# Reading an antibody interface on an EFG/EF2 domain protein

The target is a translation elongation factor EFG/EF2 domain-containing protein from Actinomycetes, or possibly one domain of it: MAAHRRLPVPVPGVRARVTLNIGGCGPYAHIVADFEPPGPGGGVLELISIVPKRRLPKAMLPALREGLLEGLGGVSAAVLVTDGSFDEVSSWDLGYRMAGREAGRAALIGAGLLPPEEAGTLRWTTWPGQPRPKRRPRPYG

The binder is an antibody Fv with a heavy chain (HC) and a light chain (LC), starting from: VH: QVQLQESGPGLVKPSQTLSLTCSFSGFDLDIALMSVGWIRQPSGKGLEWLAHIFYDDRKDYNPSLKSRLTISKDTSKNQVSLKITSVTAADTAVYFCARARLFSFILDSWGQGTLVTVSS VL: DIQMTQSTSSLSASVGDRVTITCRASQSIEGGLNWYQQKPGKAVKLLIYWASFLQSGVPSRFSGSGSGTDYTLTISSLQQEDFATYFCQQSFTWPVTFGQGTKLEIK

The predicted pose of the binder on its target:
Amino acid sequence: MAAHRRLPVPVPGVRARVTLNIGGCGPYAHIVADFEPPGPGGGVLELISIVPKRRLPKAMLPALREGLLEGLGGVSAAVLVTDGSFDEVSSWDLGYRMAGREAGRAALIGAGLLPPEEAGTLRWTTWPGQPRPKRRPRPYG
Amino acid sequence: QVQLQESGPGLVKPSQTLSLTCSFSGFDLDIALMSVGWIRQPSGKGLEWLAHIFYDDRKDYNPSLKSRLTISKDTSKNQVSLKITSVTAADTAVYFCARARLFSFILDSWGQGTLVTVSS
Amino acid sequence: DIQMTQSTSSLSASVGDRVTITCRASQSIEGGLNWYQQKPGKAVKLLIYWASFLQSGVPSRFSGSGSGTDYTLTISSLQQEDFATYFCQQSFTWPVTFGQGTKLEIK
Repeated sequence: MAAHRRLPVPVPGVRARVTLNIGGCGPYAHIVADFEPPGPGGGVLELISIVPKRRLPKAMLPALREGLLEGLGGVSAAVLVTDGSFDEVSSWDLGYRMAGREAGRAALIGAGLLPPEEAGTLRWTTWPGQPRPKRRPRPYG
Repeated sequence: QVQLQESGPGLVKPSQTLSLTCSFSGFDLDIALMSVGWIRQPSGKGLEWLAHIFYDDRKDYNPSLKSRLTISKDTSKNQVSLKITSVTAADTAVYFCARARLFSFILDSWGQGTLVTVSS
Repeated sequence: DIQMTQSTSSLSASVGDRVTITCRASQSIEGGLNWYQQKPGKAVKLLIYWASFLQSGVPSRFSGSGSGTDYTLTISSLQQEDFATYFCQQSFTWPVTFGQGTKLEIK
């Protein structure tokens, strides 16, 4: 019964900043993206970047797209990448794929398609409306 | 604050080319990453989308009219223009310009419309 | 092309009434549906987008709902300024298409 779904509401300001350090070789990747319900152009994912090439090279967009598709899990969306960082030594396609995957899952959580507690599975991703862990009640009280 | 205003000839003879201009203020197309398009409404009839042009010069046309339509923009003047060739009485309508958001084609600001009559 | 049908072409109502206007798509449009208000000689006004989101500056008496092929616009308590023509528009696929409109008239 799993029909293709669309992202039902916008999830703006999703920041994914992958800072993995396997033997000092990264990967490092950083993006900020706004997610929206898809437009009439069709397709599963419309992806546009306004980030200067120096801060997000075009060569990284295919990997970012692949990650976003994985994270969105067949949910269609439109995505505008508004900011990013690129390090010539430690930034490579794996990092952007990981960033895309986490950002896509964040969008599903933010749009109510995944339970709020799934936010705790994200290592590198934040957004303004993200669920916050509840503090334990103080027993001394 | 956002305003769009249509300008057109009012009266056009059959077989001529109809030229329309949309002047807008309160936003710049390339900064807002938006598109501006044209919709028409014949008297007592429904609305028909004609064409729109994006900030990056991408253009989309209604397939049923595409061979007769040309849309263009002048970013320095905040203007979008539409030409319709070989007009007939069927092209008599009120013509609206409207802007759309980047992805979802939500027409969030419209002009007041301008009547164009095709008559001998 | 997706055909948008508003089964009622005109509707009479009094100030204070609850009014519902329907829109049906020829295939599922998955919430890609906008509502507009049109008055003669005036700019068309966006009311609702993505089926249920209220445009900024639009009174809260307007609401939208629906999914798949069936969508509704509701005015919870009709005001004098609400007498106009209302039309839906799908933004799910090209070419974008409009319903033929429902004219809301005062009794």

The site combines a strand surface, which includes target residues E36, E46, I48, A78, V79 and L80, with loops carrying R6, V9, P10 and the stretch from P37 to G41. Binder residues are always marked HC or LC, and unmarked residues belong to the target. Numbering runs sequentially along each chain and follows no antibody scheme.

All structures and binding outcomes here come from computational prediction, and none has been measured. Each mutant is made from, and compared with, the best design so far, called the incumbent.

## The heavy chain at I48, L80 and E46

L to R at HC position 102, in CDR-H3, is predicted to improve binding. HC L102 rests against I48 and L80, and HC R102 keeps the same partners. Arginine's hydrocarbon stem can plausibly stand in for leucine, while its positive tip may suit a surface bearing E36 and E46. That is an inference, since no new salt bridge appears. This mutant becomes the incumbent.

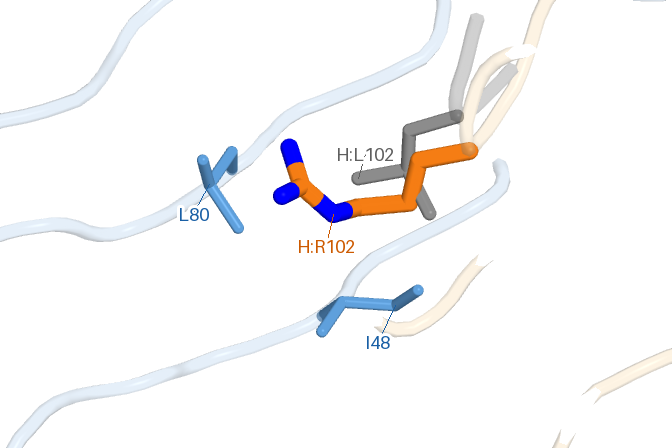
L to R at HC position 102 beside I48 and L80, with the old side chain in gray, the new one in orange and target residues in blue. Only one of the repeated predictions is pictured each time, with dashes for its possible hydrogen bonds; the text counts only contacts that most of the models share.

With R to E at HC position 58, in CDR-H2, the design is expected to be a weaker binder. HC R58 forms a salt bridge with E46, whereas HC E58 finds no lasting contact with the target. The reversal replaces an attractive pair with like charges, which probably accounts for the loss. HC R58 stays.

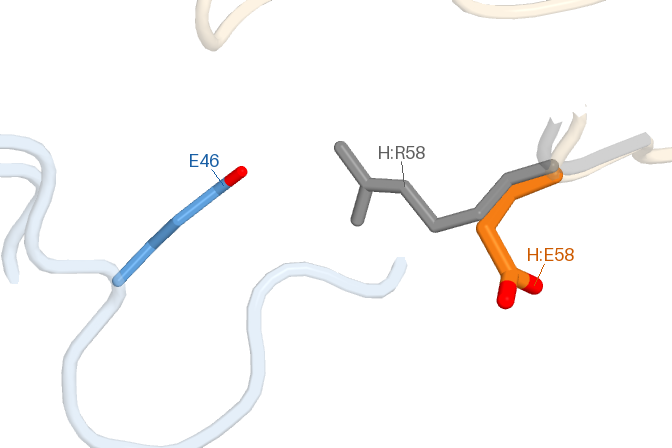
R to E at HC position 58, shown with target E46.

## CDR-L3 beside G39 and P40

S to D at LC position 91 is predicted to be beneficial. Both serine and aspartate only graze G39 and P40, so the contacts do not explain why the added negative charge helps. LC D91 joins HC R102 in the incumbent.

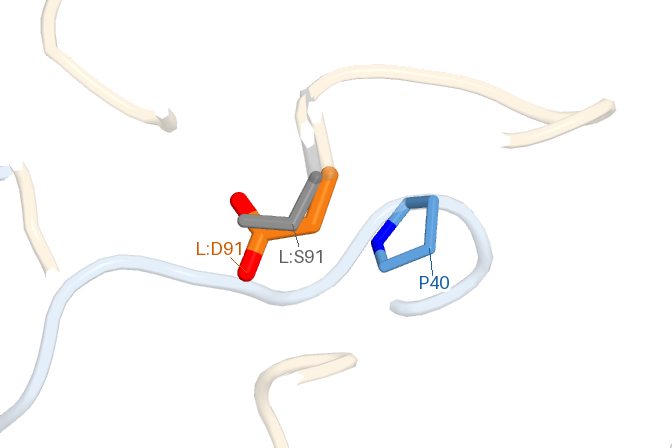
S to D at LC position 91, next to target P40.

## CDR-H3 and CDR-L2 around E36

F to L at HC position 103 is predicted to impair binding severely. The ring of HC F103 spreads over E36, E46, I48, A78, V79 and L80, while leucine reaches only E46, I48 and A78. HC R102 also loses its packing against I48.

A new salt bridge from HC R102 to E36 and a hydrogen bond from LC W94 to the P40 backbone do not compensate. These strands seem to need a broad, flat side chain, and the incumbent keeps its phenylalanine.

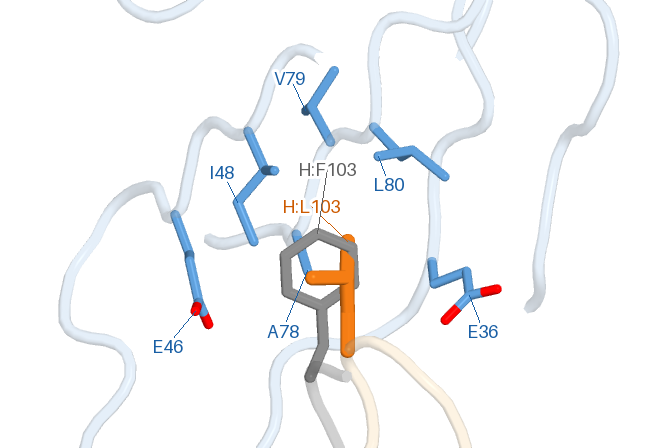
F to L at HC position 103, among target E36, E46, I48, A78, V79 and L80.

After W to I at LC position 50, in CDR-L2, the modelled interface deteriorates sharply. LC W50 lies against P10, E36 and P37, and isoleucine retains the prolines but loses E36. Hydrogen bonds appear between the backbones of HC F103 and G39, and from LC W94 to the P40 backbone, without rescuing the mutant. Aromatic faces pair well with proline rings, so a smaller, branched side chain probably makes poorer use of the same neighbours. LC W50 is retained.

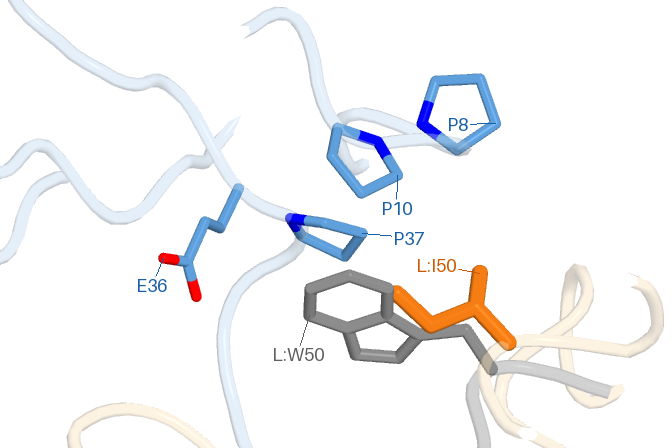
W to I at LC position 50, with target P8, P10, E36 and P37.

R to S at HC position 102 is predicted to be deleterious. Serine gives up the packing against I48 and L80 and merely brushes E36. Although the HC F103 backbone gains a hydrogen bond to E36, and LC W94 gains one to the P40 backbone, serine appears too short to cover the hydrophobic patch. The arginine remains.

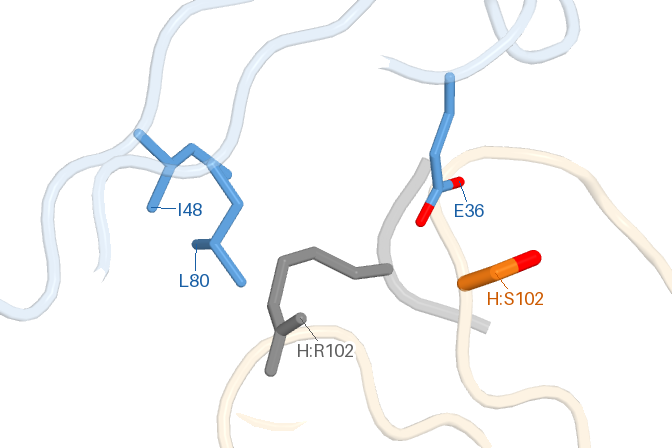
R to S at HC position 102, near target E36, I48 and L80.

R to W at HC position 102 is expected to give a much weaker binder. Where arginine sits against I48 and L80, the tryptophan mutant has no reliable predicted arrangement, so its contacts cannot be read. Taken with leucine and serine, this suggests that the position needs reach in a slender, flexible form, and that a rigid double ring may not fit. The incumbent is unchanged.

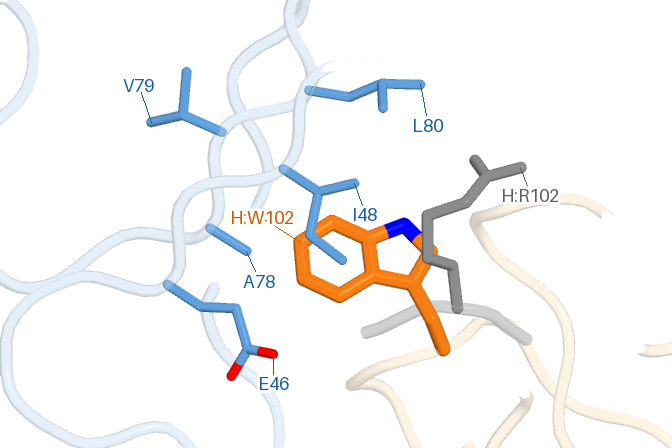
R to W at HC position 102, with target E46, I48, A78, V79 and L80.

## The light chain at P40 and R6

W to L at LC position 94, in CDR-L3, is predicted to be neutral. Leucine leans on P40 just as tryptophan does, and the backbones of HC F103 and G39 gain a hydrogen bond. A medium-sized hydrophobic group seems sufficient for this contact. With no clear gain, LC W94 stays.

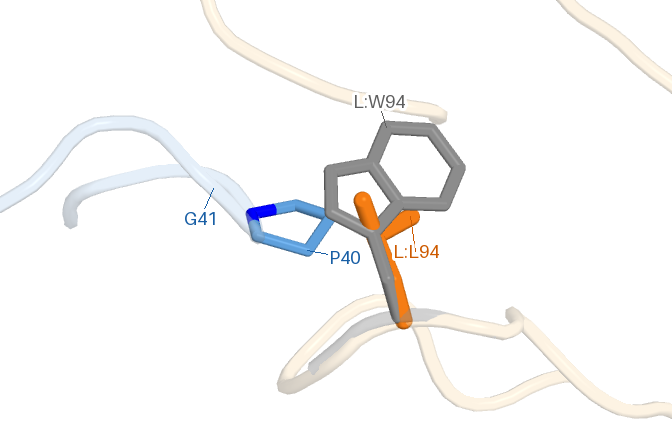
W to L at LC position 94, beside target P40 and G41.

T to S at LC position 93 leaves predicted binding about the same. Either residue makes only glancing contact with P40, so threonine's methyl group probably contributes little. The mutation is not carried forward.

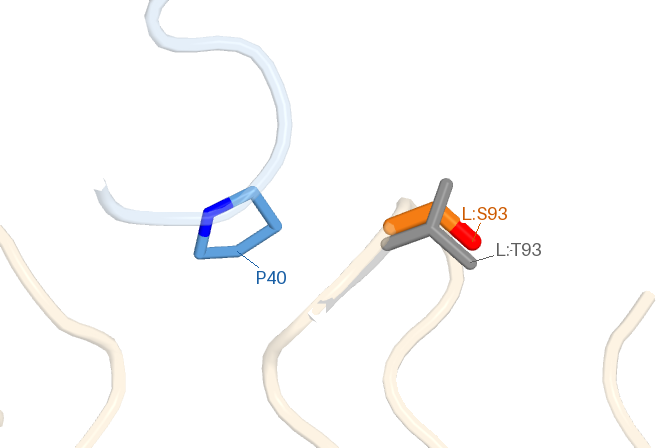
T to S at LC position 93, shown with target P40.

T to V at LC position 93 is predicted to be tolerated. Valine keeps the branched shape, replaces the hydroxyl with a methyl and likewise just skims P40. Together, the serine and valine mutants suggest that neither branching nor the hydroxyl matters much here. The incumbent keeps LC T93.

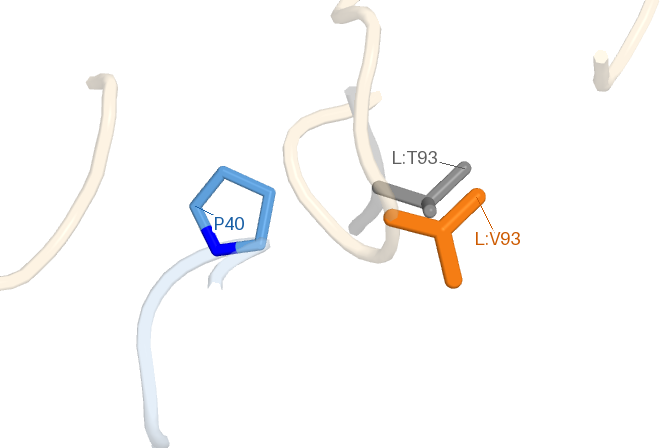
T to V at LC position 93, next to target P40.

With G to A at LC position 32, in CDR-L1, the modelled interface improves. Alanine, like glycine, scarcely meets R6, and the new contacts arise elsewhere. LC E30 gains hydrogen bonds with R6, involving its own backbone and that of the arginine, while HC S104 gains one to the P37 backbone.

Alanine restricts the backbone more than glycine and fills a little more space, so it may settle the surrounding loops into a better position. LC A32 enters the incumbent.

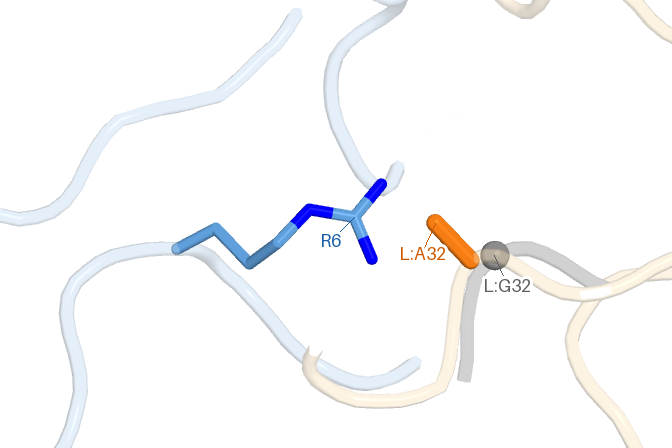
G to A at LC position 32, near target R6.

W to F at LC position 94 is expected to make neither a stronger nor a weaker binder. Phenylalanine keeps the contact with P40 and extends to G41, with no evident benefit. Tryptophan, leucine and phenylalanine all appear to supply enough nonpolar surface for the proline, and LC W94 remains.

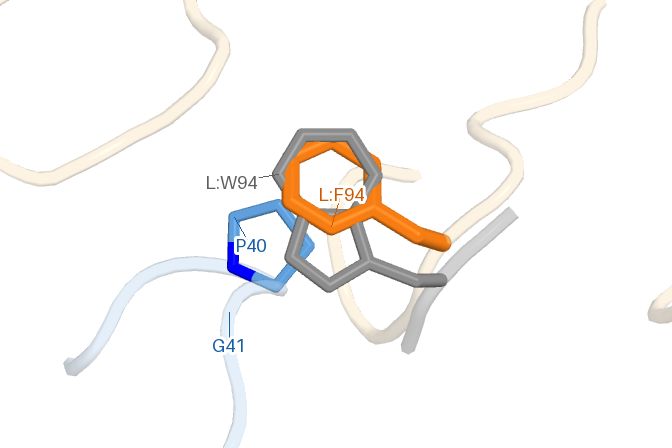
W to F at LC position 94, with target P40 and G41.

## CDR-L2 and CDR-L3 along the target loops

F to N at LC position 53, in CDR-L2, is predicted to impair binding. LC F53 covers V9 and P10, but asparagine holds no consistent contact with the target. A short polar amide is presumably a poor partner for these nonpolar side chains. The phenylalanine is kept.

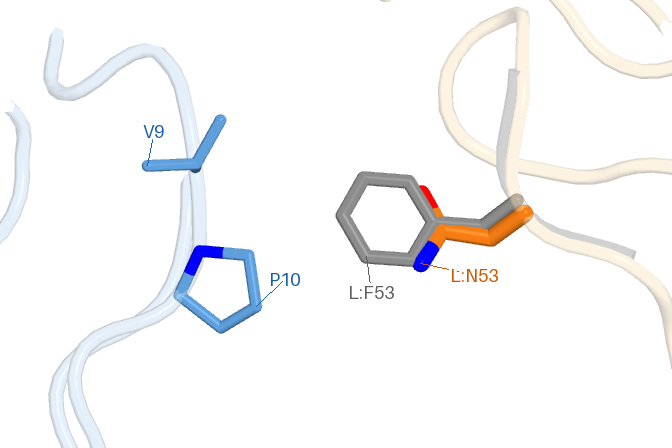
F to N at LC position 53, beside target V9 and P10.

V to F at LC position 96, in CDR-L3, is predicted to be highly damaging. LC V96 nestles against P40, whereas the mutant yields no trustworthy placement to inspect. Crowding is a reasonable guess: the ring accepted at LC position 94 may have no room here, even though both positions face the same proline. LC V96 stays.

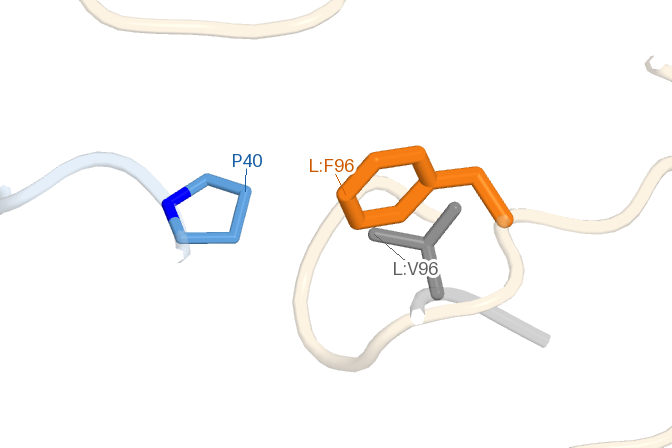
V to F at LC position 96, shown with target P40.

Following F to Y at LC position 92, also in CDR-L3, the modelled interface fares about the same. Both rings lie against R6, a common pairing of aromatic and arginine side chains, though LC E30 loses its hydrogen bond to the R6 backbone. The added hydroxyl brings no apparent advantage, so LC F92 is retained.

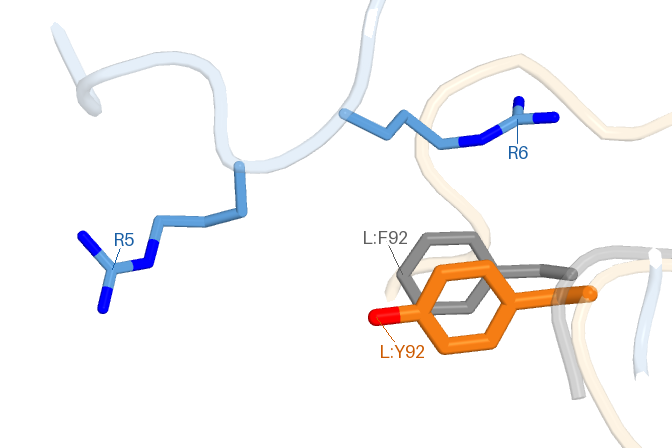
F to Y at LC position 92, with target R5 and R6.

## CDR-H3 at the P37 backbone

S to Q at HC position 104 is predicted to be neutral. Glutamine preserves serine's hydrogen bond to the P37 backbone and adds one to E36. The cost of ordering a longer side chain and stripping away its water may cancel that addition. HC S104 remains in the incumbent.

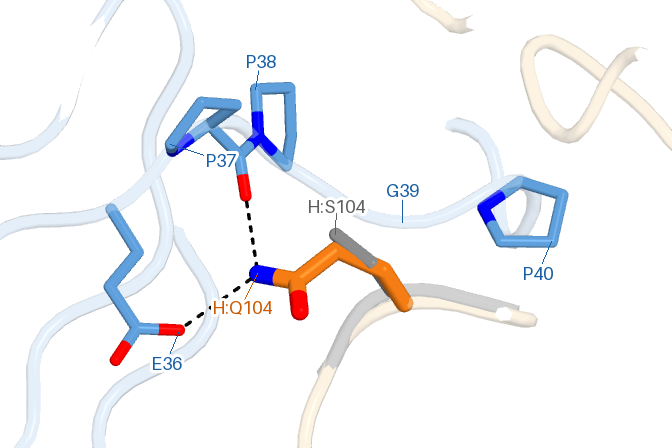
S to Q at HC position 104, alongside target E36, P37, P38, G39 and P40.

S to N at HC position 104 is expected to produce a weaker binder. Asparagine loses the bond to P37 and only brushes E36, G39 and P40. In addition, LC E30 loses its bond to the R6 backbone and LC V96 its packing against P40. Since both the shorter serine and the longer glutamine bond to P37, geometry is a likelier cause than size. The mutation is left out.

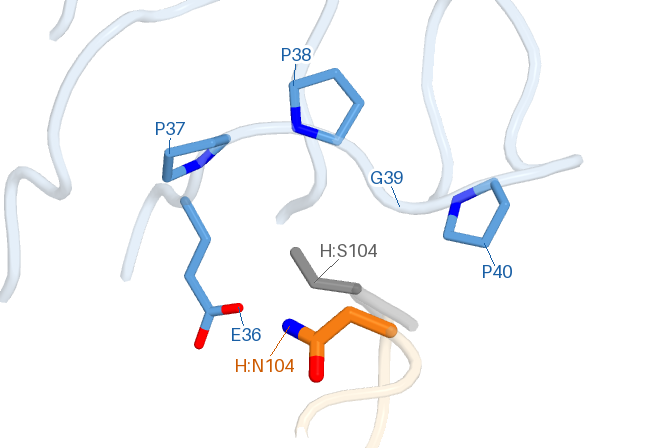
S to N at HC position 104, alongside target E36, P37, P38, G39 and P40.

## The whole interface

The best design carries L to R at HC position 102, S to D at LC position 91 and G to A at LC position 32. Its interface is modelled with confidence, and it is predicted to bind far better than the start.

Its sequence is: VH: QVQLQESGPGLVKPSQTLSLTCSFSGFDLDIALMSVGWIRQPSGKGLEWLAHIFYDDRKDYNPSLKSRLTISKDTSKNQVSLKITSVTAADTAVYFCARARRFSFILDSWGQGTLVTVSS VL: DIQMTQSTSSLSASVGDRVTITCRASQSIEGALNWYQQKPGKAVKLLIYWASFLQSGVPSRFSGSGSGTDYTLTISSLQQEDFATYFCQQDFTWPVTFGQGTKLEIK

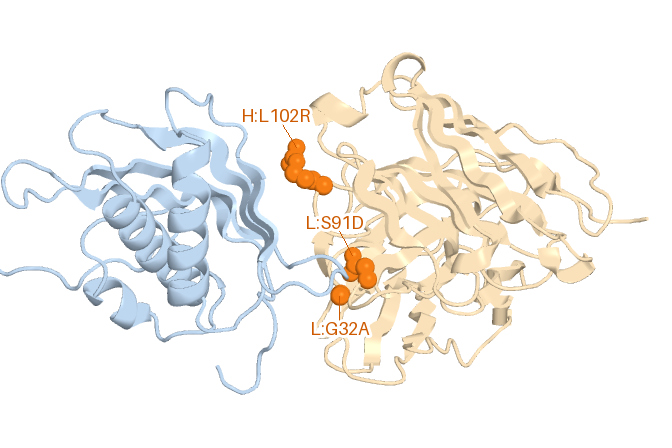
The final complex, with the target in pale blue, the binder in pale orange and the side chains that differ from the start as orange spheres.

On the target's strands, the predictions favor a broad phenylalanine ring at HC position 103 and a long, flexible arginine at HC position 102. They also prefer arginine to glutamate at HC position 58, within reach of E46.

On the loops, they favor aromatic faces, with LC W50 over P10 and P37, LC F53 over V9 and P10, and either phenylalanine or tyrosine at LC position 92 against R6. P40 suits a compact valine at LC position 96, and the P37 backbone suits a well-placed hydrogen bond donor, serine or glutamine, at HC position 104. LC A32 and LC D91 are favored despite little direct contact, while LC positions 93 and 94 accept the alternatives tried.

The changes to avoid, according to the predictions, are removing the rings at HC position 103 or LC positions 50 and 53, placing bulky rings at HC position 102 or LC position 96, shortening HC R102 to serine, and using asparagine at HC position 104. In these models, a hydrogen bond gained elsewhere does not make up for lost packing.